Designing a minibinder against a DUF3106 domain-containing protein

The target is a DUF3106 domain-containing protein from Pseudomonadaceae.

Target sequence: MSAWNLALRPADERQAMEDEKARLFEFWQLNLDRAKAEAAKILSEKDRRKSKWKDWAHEQIAALSPPEYQEMVRREIER

Starting binder sequence: MSEEEEKEEAERRLMELGSRLIEAVREGDDEEARRLIDEMKRILSKHPRSFFPPAYDFVEEEDARLRAQ

Co-folded model of the target and the binder:
């Protein structure tokens, strides 16, 4: 058995000790432009779909993944 | 400046400050991290929490970590 598995360096842990909140913030940074583009696409259907748009948009948003991205798109639409 | 333009500007500024905060935390530069936290809190205080939830959560956790030292 190789000892290097047991001697994994603390530097790995320090960088991986980004808490979940830092990872979520980085996710938002990386995906904000994409979420804005998705929101704009959904909003662009508003005139064509008229009163049906709201239910249709909720369905489009609900199909998005992961949940963090779905929330980003929902937020952009509701701004 | 419109309300929407103010929100977009705040988003861009928070993204820039957040990148610097992440780096400061990784490098252990607590003085820089505290300065960045203070600036981000000033921006975030002008908006509801729903404005940028991950920014609020991240800043609050880092602020608490530094205070616990």
């Amino acid at each position: 058995m190789s000892a290097w598995n047991l001697a994994l360096r603390p530097a790995d842990e320090r960088q991986a000790m980004e808490d979940e909140k830092a990872r979520l913030f980085e996710f938002w940074q990386l995906n904000l432009d994409r979420a804005k583009a998705e929101a704009a696409k959904i909003l662009s259907e508003k005139d064509r779909r008229k009163s049906k748009w709201k239910d249709w948009a909720h369905e489009q948003i609900a199909a998005l993944s992961p949940p963090e991205y779905q929330e980003m798109v929902r937020r952009e639409i509701e701004r | 400046m419109s309300e929407e333009e103010e929100k977009e500007e705040a988003e861009r500024r928070l993204m820039e400050l957040g990148s610097r905060l992440i780096e400061a935390v990784r490098e252990g530069d607590d003085e820089e991290a505290r300065r960045l936290i203070d600036e981000m809190k000033r921006i975030l205080s002008k908006h509801p929490r729903s404005f940028f939830p991950p920014a609020y959560d991240f800043v609050e956790e880092e602020d608490a970590r530094l205070r616990a030292q």

Every structure and every effect on binding described here comes from a prediction model, so each is a plausible estimate rather than a measurement.

What happens when the binder's first helix takes E to Q at position 4 and E to R at position 11? Predicted binding is reduced. Originally both glutamates form salt bridges with target R79, and binder E11 also pairs with target K36 and rests against L32. The mutant cannot be placed reliably. Removing acids from beside a basic patch probably hurts, though the two mutations cannot be judged separately.

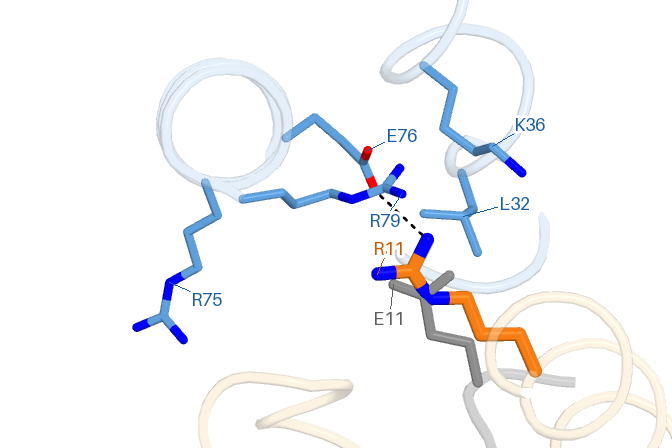
E to R at position 11, with the old side chain gray, the new one orange, and target L32, K36, R75, E76 and R79 blue. The close-ups each come from a single predicted structure, whose polar contacts are dashed; a bond that most other predictions lack is treated as absent in the text.

Back on the starting design, what does R to K at position 26, in the first helix, do? Predicted binding is unchanged. The arginine pairs with target E26, whereas lysine finds no lasting partner, so this salt bridge seems dispensable. Like any mutation that brings no gain, it is dropped.

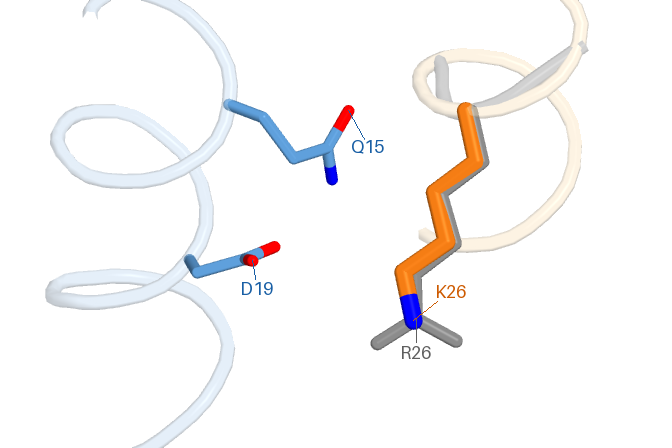
R to K at position 26, with the old binder laid onto the new pose and target Q15 and D19 shown.

How does E to D at position 4 fare? It is expected to bind about as well. The shorter acid only grazes target R79, and binder F58 loses contact with target K21. The salt bridge from position 4 apparently matters little.

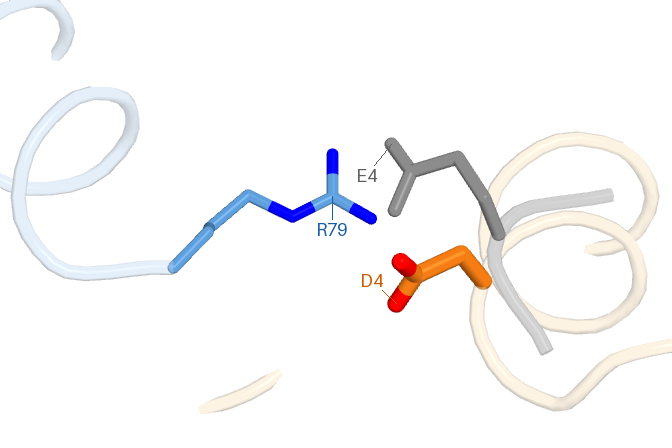
E to D at position 4, beside target R79.

What follows from P to L at position 53 and F to Q at position 58, both in the third helix? This is expected to be a weaker binder. Binder P53 lies against target W28, and binder F58 against target K21, A22 and F25, while the mutant has no dependable placement. Losing either ring could spoil this packing.

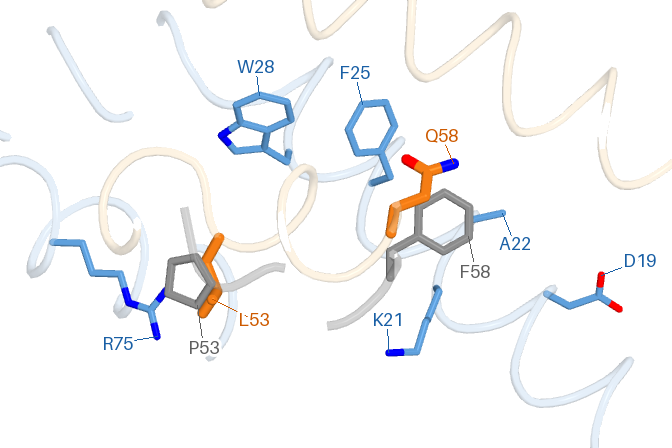
P to L at position 53 and F to Q at position 58, near target K21, A22, F25 and W28.

Does D to E at position 63, in the third helix, make a difference? Predicted binding stays level. Neither acid keeps a contact with the target, and the charge is the same.

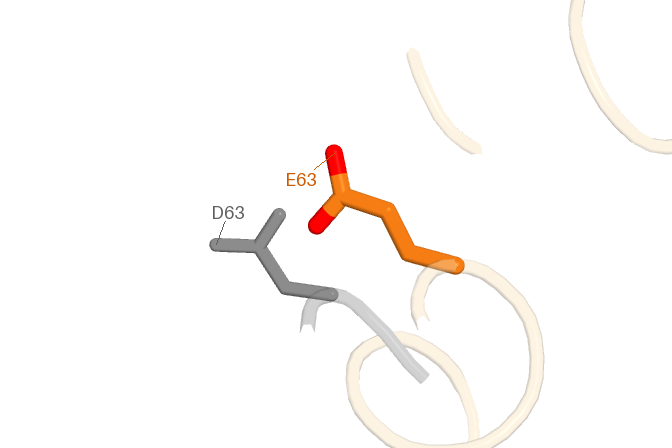
D to E at position 63, with no target residue close enough to draw.

What about F to Y at position 52, in a loop, with D to T at position 57, in the third helix? The step is predicted to be neutral. The new tyrosine keeps target W28, leaves F25, and reaches E68, E71 and M72, hydrogen bonding to the E68 backbone. Threonine gives up the aspartate's contact with target K21. Binder L14 and M15 gain target W28, while binder P54 loses target F25. These shifts may simply cancel.

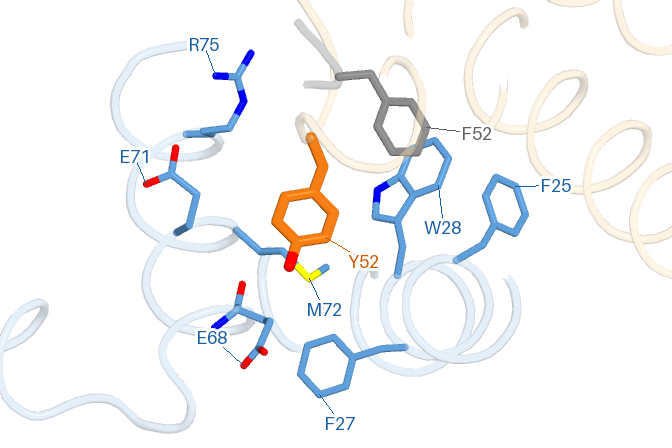
F to Y at position 52, with target F25, W28, E68, E71 and M72.

How does the design respond to D to Y at position 57? No real change in binding is predicted. Position 57 again loses target K21. Meanwhile binder E62 pairs with that lysine, binder I22 gains target A22 and F25, and binder F58 loses target A22. The aspartate looks nonessential.

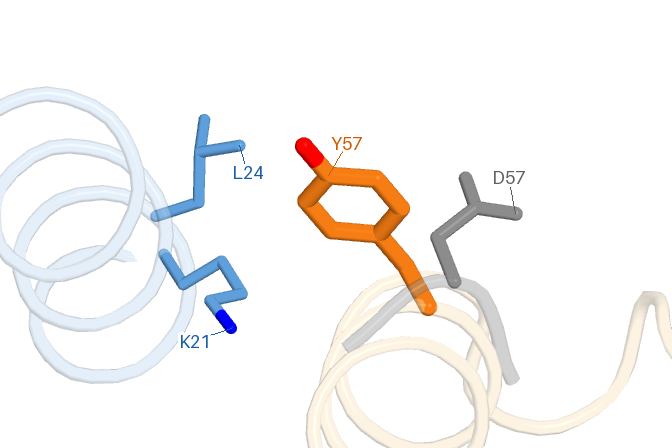
D to Y at position 57, near target K21 and L24.

What does E to Y at position 11 bring? A predicted loss, with no clear bound arrangement. Tyrosine could in principle cover target L32, but it cannot replace the salt bridges to K36 and R79, which suggests that charge matters here.

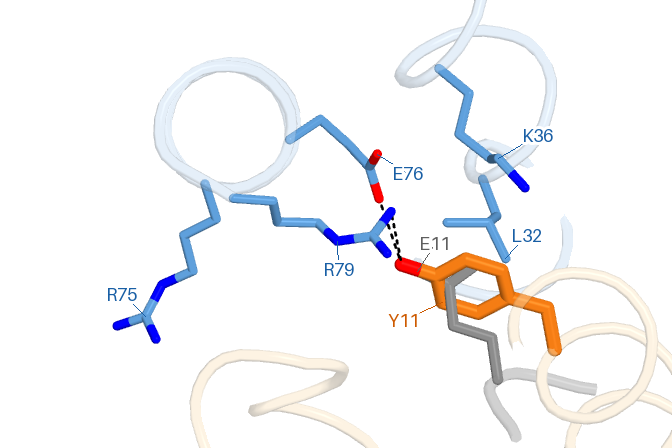
E to Y at position 11, among target L32, K36, E76 and R79.

What is the effect of M to R at position 15, in the first helix? Predicted binding is improved, making this the best design so far. Methionine lies against target Q29 and L32, and its backbone hydrogen bonds to Q29. Arginine keeps all this and adds contact with target W28, a hydrogen bond to the Q29 backbone and a salt bridge with D33. Its long stem likely stands in for methionine while its charged tip reaches polar partners. Elsewhere, target F25 gains binder I22 but loses binder F52 and P54, and binder E11 loses its bridge to target R79.

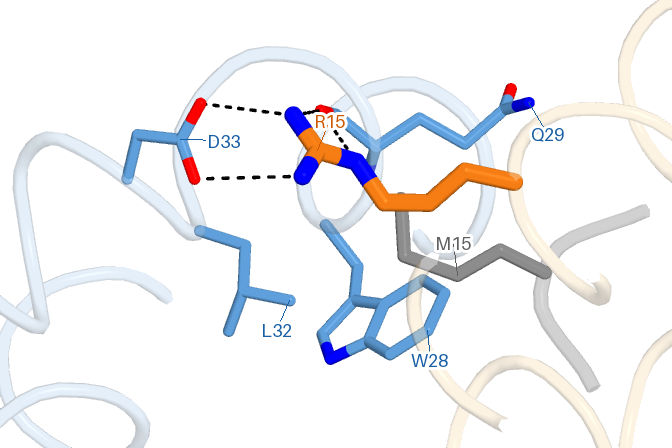
M to R at position 15, with target W28, Q29, L32 and D33.

With binder R15 carried forward, what comes of G to A at position 18, in the same helix? A large predicted loss. The glycine just brushes target F25 and Q29, and the alanine version cannot be docked with confidence. The helices may approach too closely here to admit even a methyl group.

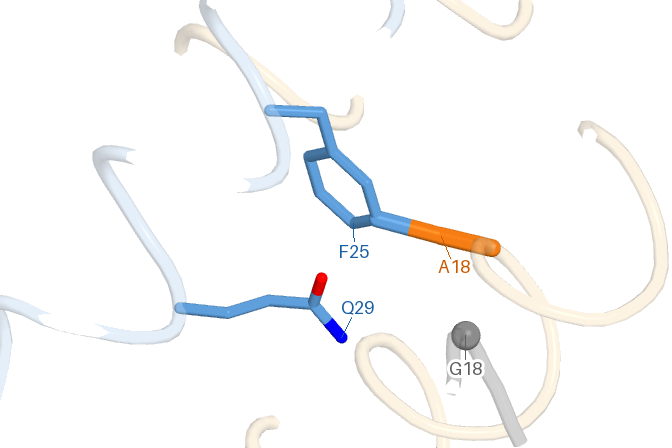
G to A at position 18, near target F25 and Q29.

How does E to I at position 11 turn out? It is expected to be a much weaker binder, and its position on the target is uncertain. In the best design so far, the glutamate touches target L32 and pairs with K36. A hydrophobic side chain again seems a poor substitute for the acid.

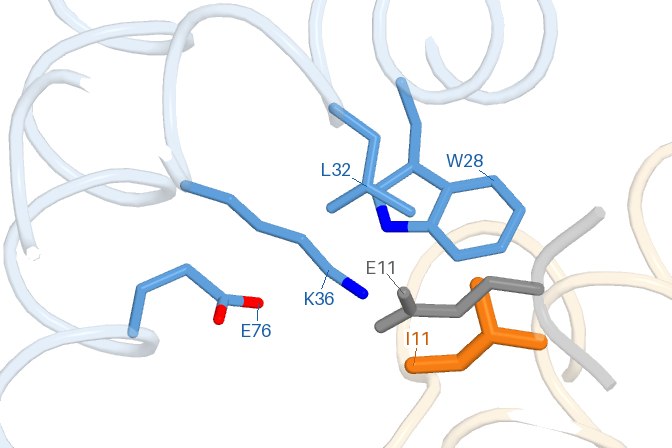
E to I at position 11, with target W28, L32, K36 and E76.

What does E to Y at position 61, in the third helix, change? Predicted binding is about the same. Glutamate pairs with target K21 but sits near the like-charged E18. Tyrosine touches both, adds target M17 and hydrogen bonds to the R14 backbone, while binder M40 loses target F25. New contacts and relief from repulsion plausibly offset what is lost.

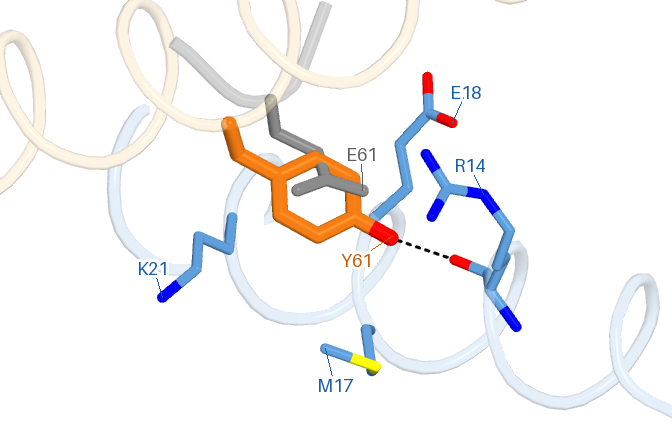
E to Y at position 61, with target R14, M17, E18 and K21.

What happens with S to P at position 50, in the loop, and A to W at position 55, in the third helix? Predicted binding is sharply reduced, and no reliable complex emerges. The backbone of binder S50 hydrogen bonds to target R75, and binder A55 sits against target F25. Proline could distort the loop, tryptophan could be too bulky, or both.

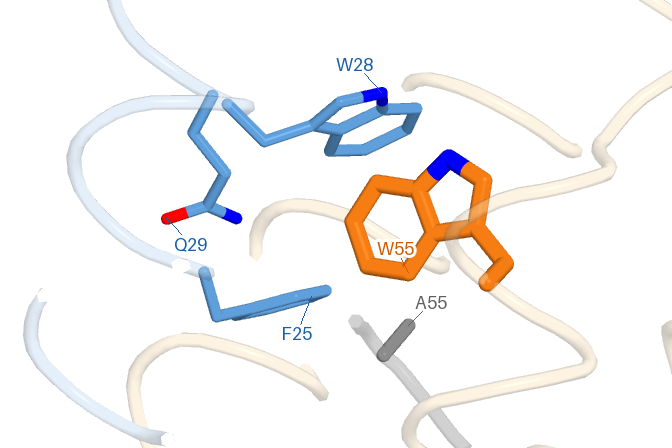
A to W at position 55, near target F25, W28 and Q29.

What results from I to L at position 22, in the first helix, with E to V at position 62, in the third? A predicted gain, so both mutations are kept. Leucine retains isoleucine's contacts with target F25 and E26 and adds A22. Valine meets target E18, where the glutamate had no steady partner. Binder K7, E11 and P54 gain target R79, W28 and F25 respectively, while binder M40 loses F25. Closer packing or one less acid near target E18 could explain the gain, but neither mutation is tested alone.

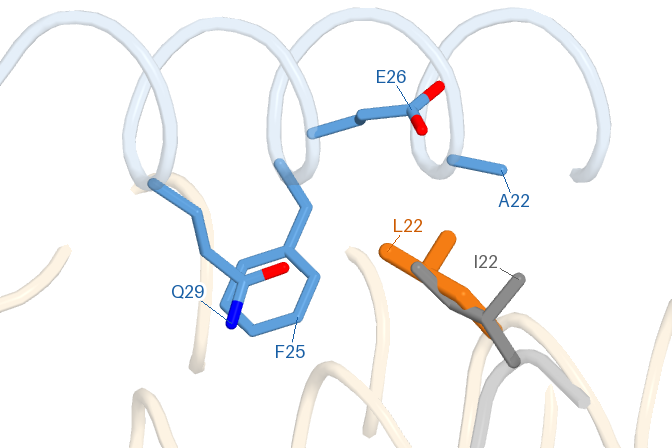
I to L at position 22, with target A22, F25, E26 and Q29.

On this design, how do E to K at position 11 and R to K at position 65, in the third helix, fare? Much weaker binding is expected. Beforehand, binder E11 pairs with target K36 and, once more, R79, while binder R65 pairs with target E18. Afterward the binder has no trustworthy placement. Earlier steps cast suspicion on the charge reversal, though position 65 may contribute.

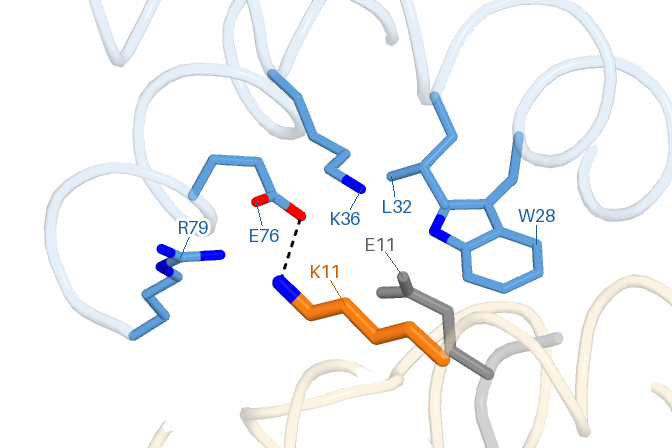
E to K at position 11, among target W28, L32, K36, E76 and R79.

What does E to R at position 11 do by itself? Predicted binding falls steeply. Arginine forms a salt bridge with target E76 and touches R79, but puts positive charge beside K36 and R79, the glutamate's former partners. Binder K7 also leaves target R79. The new bridge apparently cannot repay turning those attractions into repulsions.

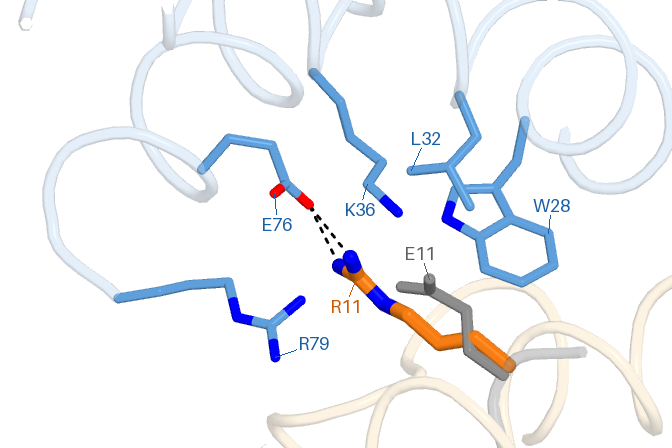
E to R at position 11, with target W28, L32, K36, E76 and R79.

How does F to Y at position 58 play out? It is expected to be a stronger binder, and the mutation is kept. Both rings lie against target K21, A22 and F25, and binder M40 regains target F25. The contacts at position 58 do not themselves explain the gain.

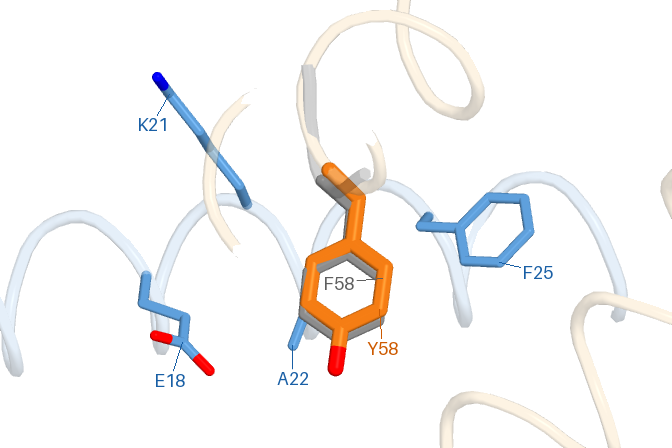
F to Y at position 58, with target E18, K21, A22 and F25.

The best design overall combines M to R at position 15, I to L at position 22, F to Y at position 58 and E to V at position 62. Its interface is modelled with confidence, and it is expected to be a far stronger binder than the starting design.

Final binder sequence: MSEEEEKEEAERRLRELGSRLLEAVREGDDEEARRLIDEMKRILSKHPRSFFPPAYDYVEEVDARLRAQ

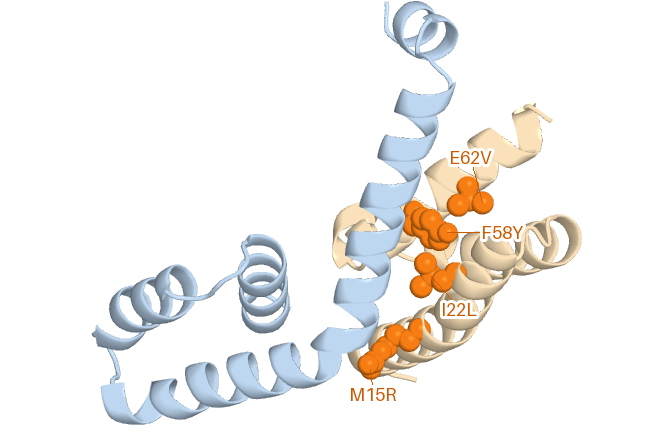
The whole final complex, with the target pale blue, the binder pale orange and the side chains that differ from the start as orange spheres.

The predictions favor a binder whose first and third helices cover target F25 and W28, with matching charges around them. On the first helix, they favor glutamate at position 11 facing target K36 and R79, arginine at position 15 reaching target D33, and glycine at position 18. On the third, they favor an aromatic ring at position 58, with tyrosine ahead of phenylalanine. The hydrophobic binder residues L22 and V62 are supported as a pair. Keeping binder S50, P53, A55 and R65 is prudent, although each is changed only alongside another mutation. Binder positions 4, 26, 52, 57, 61 and 63 tolerate the replacements tried. The predictions argue most clearly against removing or reversing the charge at position 11 and against adding bulk at position 18, and possibly at position 55.